The target is a PASTA domain-containing protein from Dactylosporangium, possibly a single domain of it: MGTMSSIRLTRVPNLAGQTPAEATAALRAAGLELGVIREIGPAGTMVVLEQSTLAMTVAPVGTRVNLLVGRR

Our starting binder is a nanobody, numbered sequentially along its chain: QVQLVESGGGLVQAGDSLRLSCAASGLISSIRVYGWFRQAPGREREFVASILSSGDATYGTDSVKGRFAISRDNAKNTMYLQMNSLKPEDTAVYYCAAARRGSSGNPATYWGQGTQVTVSS

The two are predicted to dock like this:
Amino acid sequence: MGTMSSIRLTRVPNLAGQTPAEATAALRAAGLELGVIREIGPAGTMVVLEQSTLAMTVAPVGTRVNLLVGRR
Amino acid sequence: QVQLVESGGGLVQAGDSLRLSCAASGLISSIRVYGWFRQAPGREREFVASILSSGDATYGTDSVKGRFAISRDNAKNTMYLQMNSLKPEDTAVYYCAAARRGSSGNPATYWGQGTQVTVSS
């Protein structure tokens, strides 16, 4: 078959409020990869504040998702 | 309410460059993430690129990463997608999207109307 290969797609989970460990697991379960994690604000228990690939949208399998994390 | 307006699309030849713009207006102070998506006929709308408030960018595929660059100008409330070395496979309607900083609930996502990019061989 001489057709162009299809890019496999997956739905991006909502990571807001998850810990970095939970977010990493959710990304991998969706076929995505963790990208850069940036921390902001004072030290403490960190949760995801922003995710680079928008929740509930479609992205290619293997897309790296960057996270901005900080205190609640 | 947030409005996103794309511009810069058009018909170009393979190998050409285009720069897309996405101007944001309205209650934009809470918007933290901007992104570009594209939809070709008969295909699902797919992620192309996004940029966090930190300036960190990510791209959907390796083919896009080497050719496209996302940036934002916070003073102008505008996001850009520089598209270089365009290929016929890049032909699609390109949509700007924006989202608020996440919470335990669903984040609000805003979409532009789309701008057509057509790359002829």

The structures are computer models, and every binding outcome drawn from them is a prediction, not a measurement.

## Step 1: Asp56Asn

Carrying Asp56Asn, the binder is predicted to bind far worse than the starting design, which remains our running best. Asp56, in the binder's CDR2 loop, rests against target Val36 and Arg38 and forms a salt bridge with that arginine. With asparagine, the model finds no reliable binding position. The shape is nearly the same, so I suspect the lost negative charge.

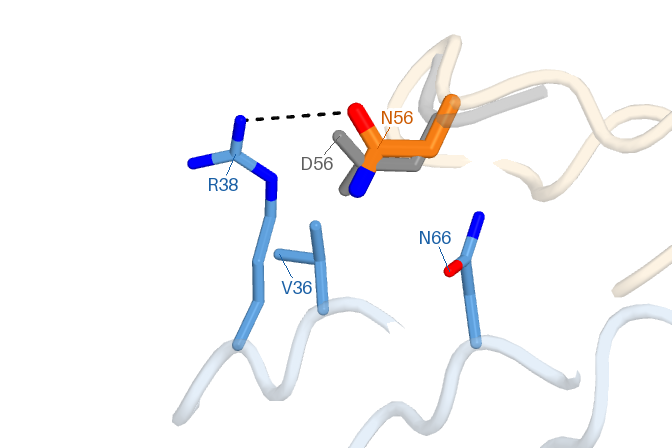
Asp56Asn beside target Val36, Arg38 and Asn66, with the old side chain gray, the new one orange and the target's residues blue. Only one of the repeated predictions is pictured each time, with dashes for its possible hydrogen bonds; some don't hold up in repeat predictions, and the text doesn't count them.

## Step 2: Leu52Ile + Asp56Pro

My prediction is that Leu52Ile + Asp56Pro weakens binding. Leu52, also in CDR2, lies against target Ser52, Asn66 and Leu68. Isoleucine moves the side chain's branch closer to the backbone, while proline removes the charge facing target Arg38. The variant cannot be placed with confidence, and either edit could be responsible.

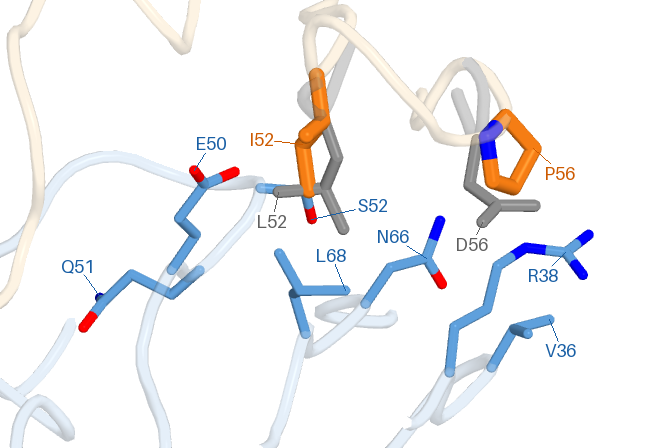
Leu52Ile + Asp56Pro near target Val36, Arg38, Ser52, Asn66 and Leu68.

## Step 3: Leu52Phe + Thr58Ser

Relative to the running best, Leu52Phe + Thr58Ser is expected to bind better, and we keep both edits. Phe52 retains leucine's partners and adds target Glu50, Gln51 and Leu67. Ser58, like threonine, hydrogen bonds to the backbone of target Arg64. Elsewhere, binder Val33 and Arg101 ease away from target Glu50 and Leu49, respectively. The broad ring plausibly covers this surface better, though we cannot separate its effect from the serine's.

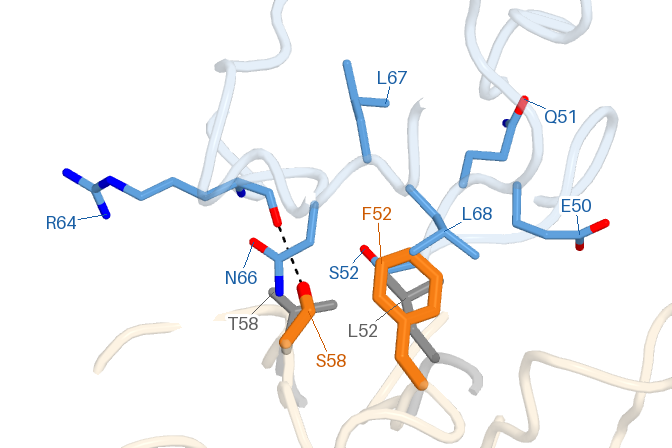
Leu52Phe + Thr58Ser with target Glu50, Gln51, Ser52, Arg64, Asn66, Leu67 and Leu68.

## Step 4: Ala99Phe + Arg101Phe

With Ala99Phe + Arg101Phe, predicted binding falls far below the running best. Both positions are in CDR3, where Ala99 only grazes target Leu54, and Arg101 target Leu49 and Glu50. The variant has no dependable pose. Two large rings may be hard to accommodate, or the positive charge near Glu50 may be missed.

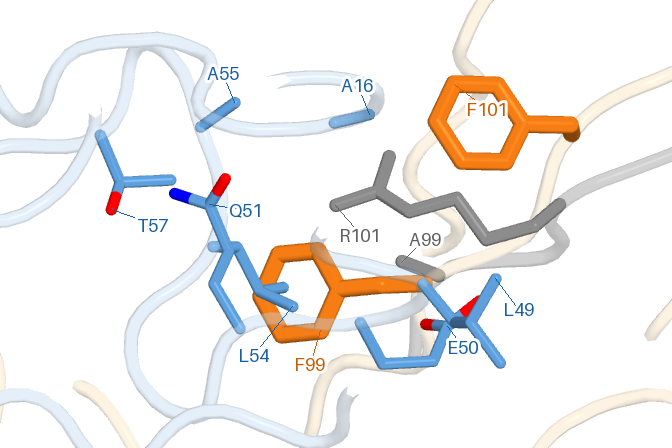
Ala99Phe + Arg101Phe laid onto the earlier pose, near target Leu49, Glu50 and Leu54.

## Step 5: Val33Arg + Ser54Ala

I expect Val33Arg + Ser54Ala to weaken binding greatly. Val33, in CDR1, sits against target Ser52 and Leu54. Arginine keeps those contacts and adds a salt bridge to target Glu50, plus packing and a hydrogen bond to the backbone at Gln51. Binder position 54 just brushes target Arg38 either way. These contacts don't explain the drop, though confining a long, charged side chain may cost more than its new bonds repay.

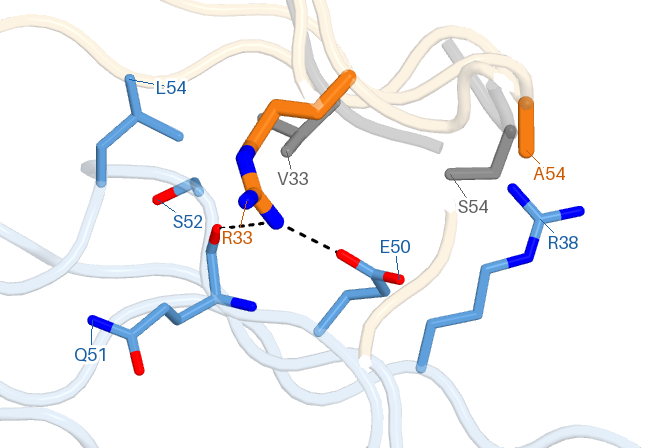
Val33Arg + Ser54Ala with target Arg38, Glu50, Gln51, Ser52 and Leu54.

## Step 6: Ala57Leu + Arg101Leu

Against the running best, Ala57Leu + Arg101Leu is predicted to bind worse. Binder position 57 keeps its backbone hydrogen bond to target Asn66, and position 101 still only skims target Leu49 and Glu50. Neither leucine gains any packing, while binder Val33 loses target Leu54 and binder Trp111 loses target Thr57. Those indirect losses may account for the decline.

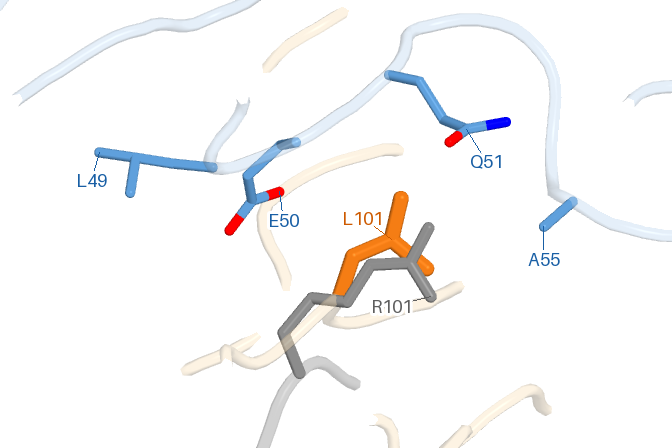
Arg101Leu beside target Leu49, Glu50, Gln51 and Ala55.

## Step 7: Arg32Lys + Tyr59Phe

Carrying Arg32Lys + Tyr59Phe, the binder is impaired in predicted binding. Lys32 leans on target Glu50 as arginine does. Tyr59 lightly touches target Thr63, and phenylalanine adds only a faint contact with Arg64. Both edits are conservative, yet binder Phe52 loses its contact with target Leu68, which may signal a looser fit.

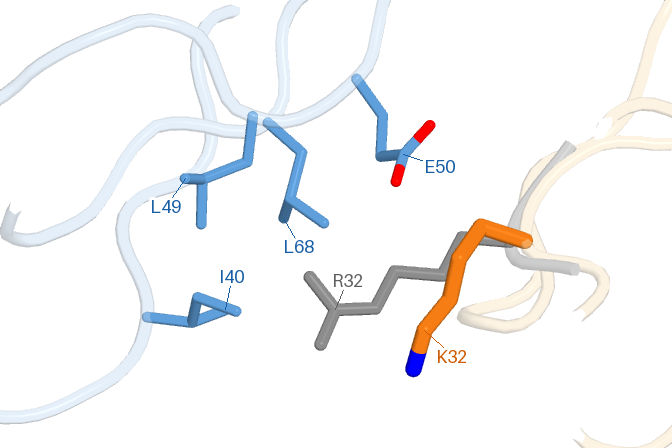
Arg32Lys near target Ile40, Leu49, Glu50 and Leu68.

## Step 8: Asp56Gln + Thr109Phe

My prediction is that Asp56Gln + Thr109Phe weakens binding severely. Glutamine is neutral and cannot replace the salt bridge to target Arg38. In CDR3, phenylalanine adds bulk where Thr109 scarcely reaches target Leu54. No convincing pose emerges. The lost charge echoes step 1, although the ring could contribute too.

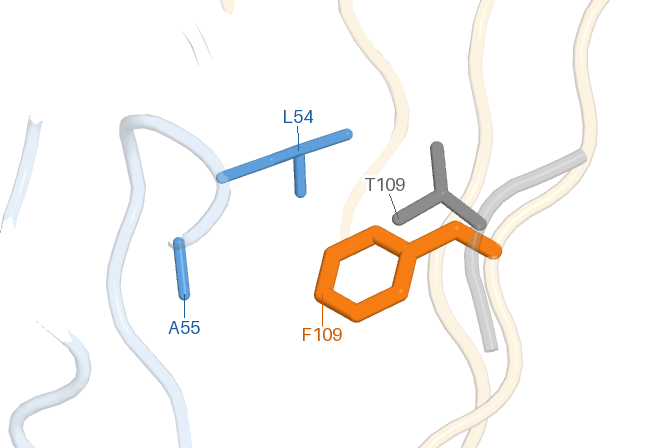
Thr109Phe laid onto the earlier pose, beside target Leu54 and Ala55.

## Step 9: Arg32Lys + Ser54Ala

Relative to the running best, Arg32Lys + Ser54Ala is computed to bind worse. Lys32 again contacts target Glu50, while Ala54 gives up serine's marginal touch on target Arg38. So small a change hardly explains the result. Each edit has now appeared in two unfavorable pairs, but neither has been tested alone.

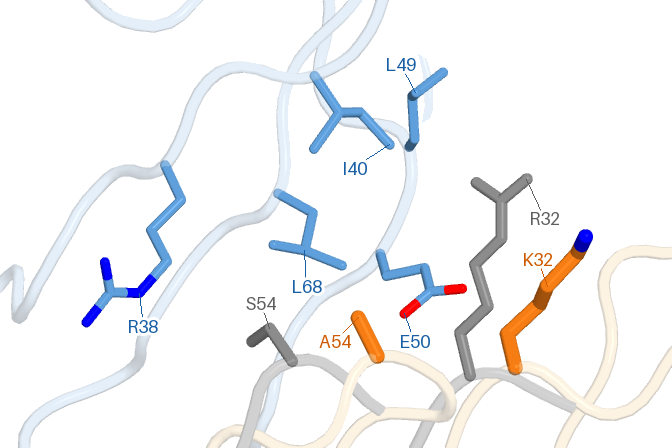
Arg32Lys + Ser54Ala with target Arg38, Ile40, Leu49, Glu50 and Leu68.

## Step 10: Asp56Ala + Ser58Gly

With Asp56Ala + Ser58Gly, the binder is heavily impaired in modeled binding. The edits remove the carboxylate that pairs with target Arg38 and the hydroxyl that bonds to the backbone of target Arg64, and the pose becomes uncertain. I infer that losing two polar anchors, perhaps with added flexibility from glycine, leaves CDR2 poorly held.

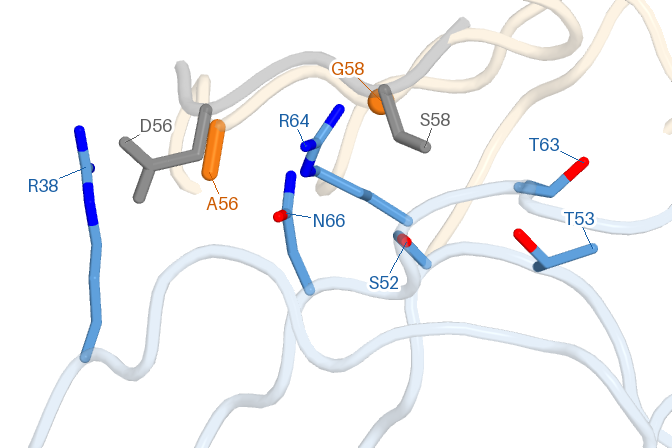
Asp56Ala + Ser58Gly near target Arg38, Thr63, Arg64 and Asn66.

## Step 11: Ser54Leu

I expect Ser54Leu to strengthen binding, and it joins the running best. Where serine hardly reaches target Arg38, leucine settles against it, although binder Trp111 loses contact with target Thr57. This single edit earns the credit. Arginine has a hydrocarbon stem beneath its charged tip, so it can plausibly accept a nonpolar neighbor while still pairing with binder Asp56.

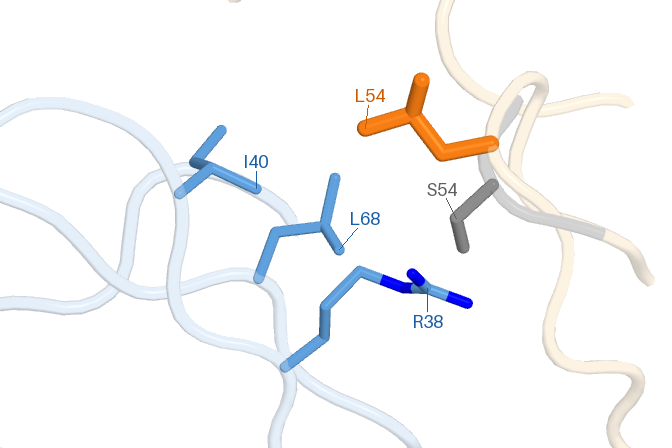
Ser54Leu beside target Arg38, Ile40 and Leu68.

## Step 12: Ala57Pro + Thr109Asp

Compared with the running best, Ala57Pro + Thr109Asp is predicted to bind better, so both edits carry forward. Pro57 preserves the backbone hydrogen bond to target Asn66, and binder Asp56 gains its own to the same residue. Thr109, by now resting on target Leu54, becomes an aspartate with no stable contact. Proline restricts the backbone and may hold CDR2 in a favorable shape, but the gain belongs to the pair.

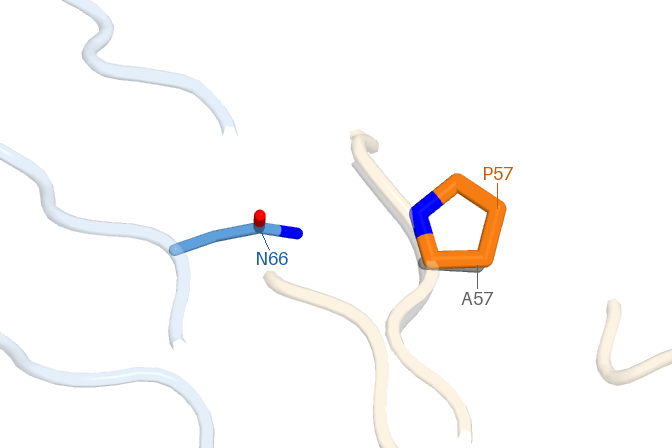
Ala57Pro beside target Asn66.

## Step 13: Phe52Lys + Ser103Asn

Carrying Phe52Lys + Ser103Asn, the binder is predicted to be far weaker than the running best. Phe52 spans two target stretches, Glu50 to Ser52 and Asn66 to Leu68, whereas Ser103 in CDR3 merely grazes Glu50. The model cannot settle on a pose for the variant. My main suspect is the exchange of a flat ring for a flexible, charged chain, though that edit is not isolated.

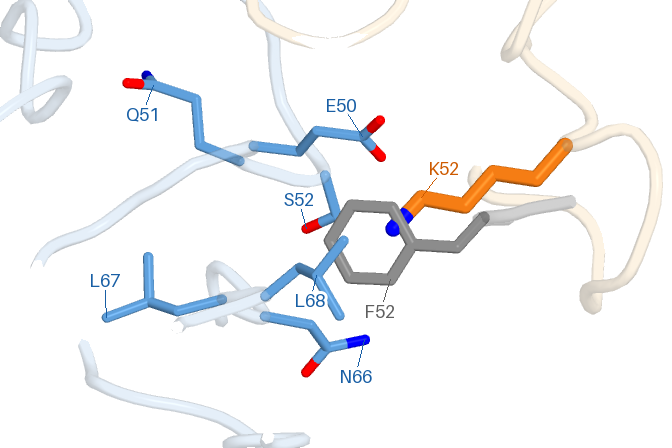
Phe52Lys with target Glu50, Gln51, Ser52, Asn66, Leu67 and Leu68.

## Step 14: Asp56Val + Tyr59Lys

My prediction is that Asp56Val + Tyr59Lys sharply weakens binding. Valine touches target Arg38 but loses the salt bridge and the backbone bond to Asn66. Lys59 trades faint contacts with target Thr63 and Arg64 for one with Asn66. The binder shifts, picking up contacts at target Val36, Ala55 and Pro60, while its Leu54 lets go of target Arg38 and its Val33 leaves target Ser52. The new contacts apparently cannot replace the old grip.

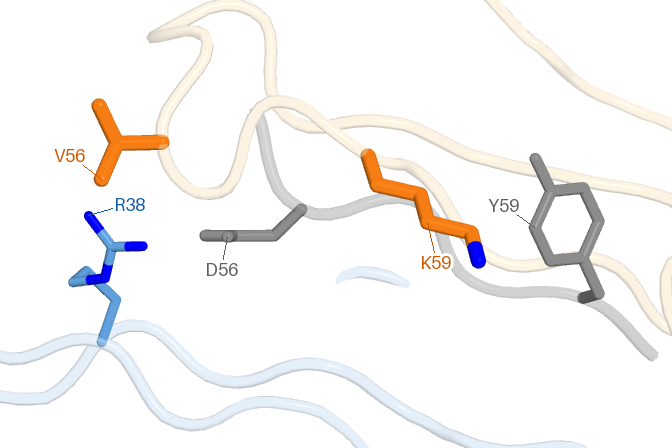
Asp56Val + Tyr59Lys with target Arg38, the old binder laid onto the new pose.

## Step 15: Ser50Lys + Leu54Lys

Relative to the running best, Ser50Lys + Leu54Lys is expected to bind far worse. Binder Ser50 hydrogen bonds to the backbone of target Ser52. Binder Leu54 now lies against target Arg38 and Leu68, with a backbone hydrogen bond to the arginine. The lysines leave no trustworthy pose. One may crowd a site suited to a small residue, and the other may repel Arg38.

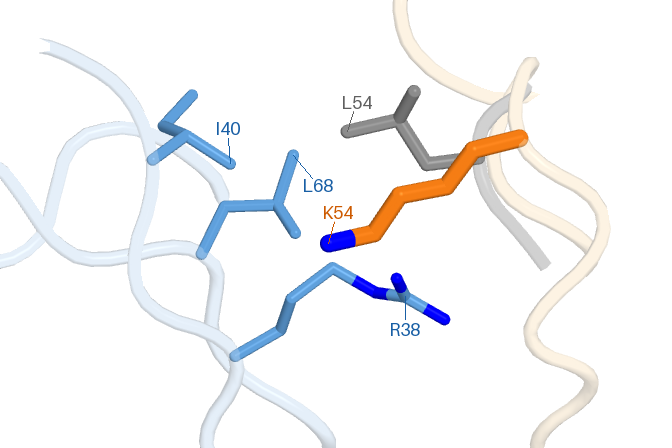
Leu54Lys laid onto the earlier pose, near target Arg38, Ile40 and Leu68.

## Step 16: Phe52Trp + Gly55Arg

With Phe52Trp + Gly55Arg, computed binding is greatly impaired. Tryptophan keeps most of phenylalanine's partners but loses target Gln51. Gly55 brushes target Arg38, while arginine finds no lasting partner. Binder Val33 leaves target Ser52, and binder Leu54 and Gly102 lose their backbone bonds to target Arg38 and Glu50, respectively. The larger ring may disturb the fit, or the loop may need glycine's flexibility.

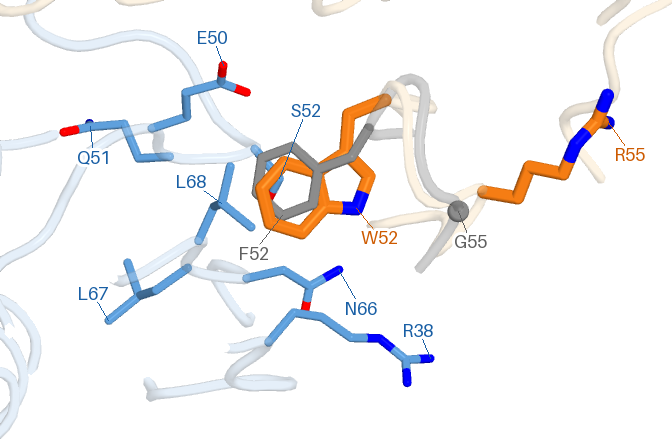
Phe52Trp + Gly55Arg near target Arg38, Glu50, Gln51, Ser52, Asn66 and Leu68.

## Step 17: Tyr34Met

I expect Tyr34Met to leave binding about the same, and the running best keeps its tyrosine. Neither side chain at this CDR1 position makes a consistent contact with the target, which probably explains why the swap matters so little.

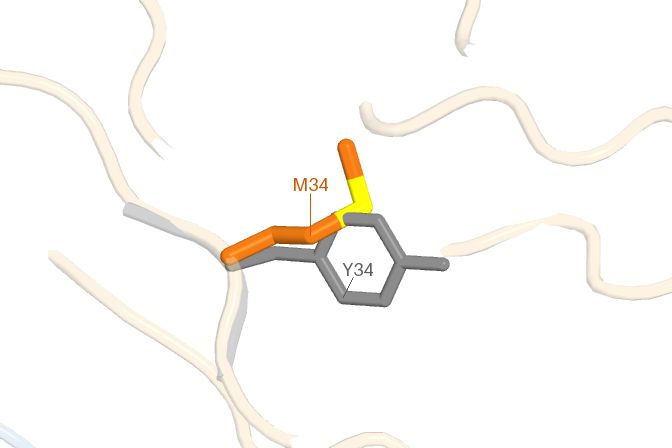
Tyr34Met, with no target residue close enough to draw.

## Step 18: Asp56Phe

Against the running best, Asp56Phe is predicted to bind far worse. The ring contacts target Val36, Arg38 and Asn66, but aspartate's salt bridge and backbone hydrogen bond disappear. Binder Val33 also loses target Ser52, Phe52 loses target Leu67, and binder Leu54 loses its backbone bond to Arg38. Packing seems a poor substitute for charge pairing here.

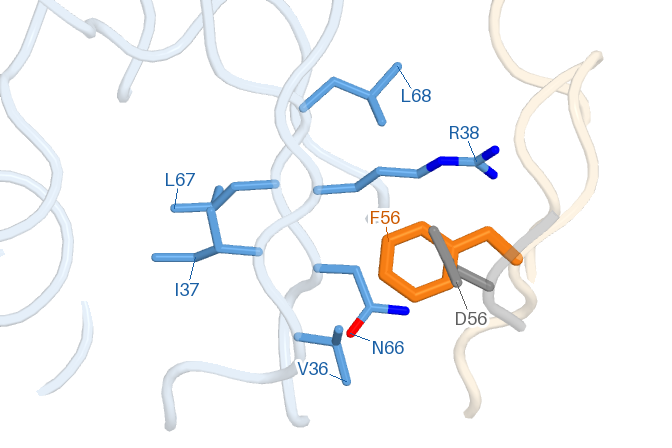
Asp56Phe among target Val36, Arg38, Asn66 and Leu67.

## What this target wants

The best design overall comes from step 12. It carries Leu52Phe + Ser54Leu + Ala57Pro + Thr58Ser + Thr109Asp, has a confidently modeled interface, and is predicted to bind far better than the start.

Here is its sequence: QVQLVESGGGLVQAGDSLRLSCAASGLISSIRVYGWFRQAPGREREFVASIFSLGDPSYGTDSVKGRFAISRDNAKNTMYLQMNSLKPEDTAVYYCAAARRGSSGNPADYWGQGTQVTVSS

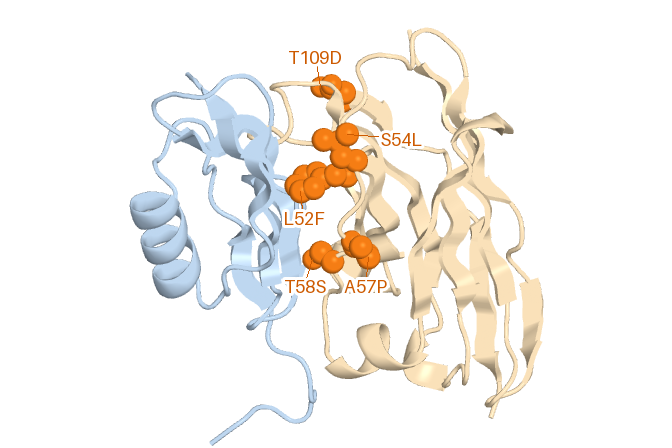
The final complex, with the target pale blue, the binder pale orange and the side chains that differ from the start as orange spheres.

The predictions favor an interface built around CDR2. The clearest preference is aspartate at binder position 56, facing target Arg38: every variant replacing it fares worse, including two single edits. Leucine at 54 adds nonpolar packing on that arginine and on target Leu68. With evidence only from paired edits, the models also favor phenylalanine at 52 across the target's strands, proline at 57 beside target Asn66, and small hydroxyl side chains at 50 and 58 to bond with the target's backbone.

Around this core, binder Arg32 and Glu44 form salt bridges with target Glu50 and Arg11, and binder Val33 fits against target Ser52 and Leu54. Framework Phe37 and Phe47 supply packing, and CDR3's Gly102, Ser104 and Gly105 supply hydrogen bonds, though no edit tests those five.

The predictions argue against losing the charge at binder position 56 and, more tentatively, against positive charges within CDR2 or at 33, and large nonpolar side chains at 99 and 101. They favor added packing that leaves the existing salt bridges and backbone hydrogen bonds intact.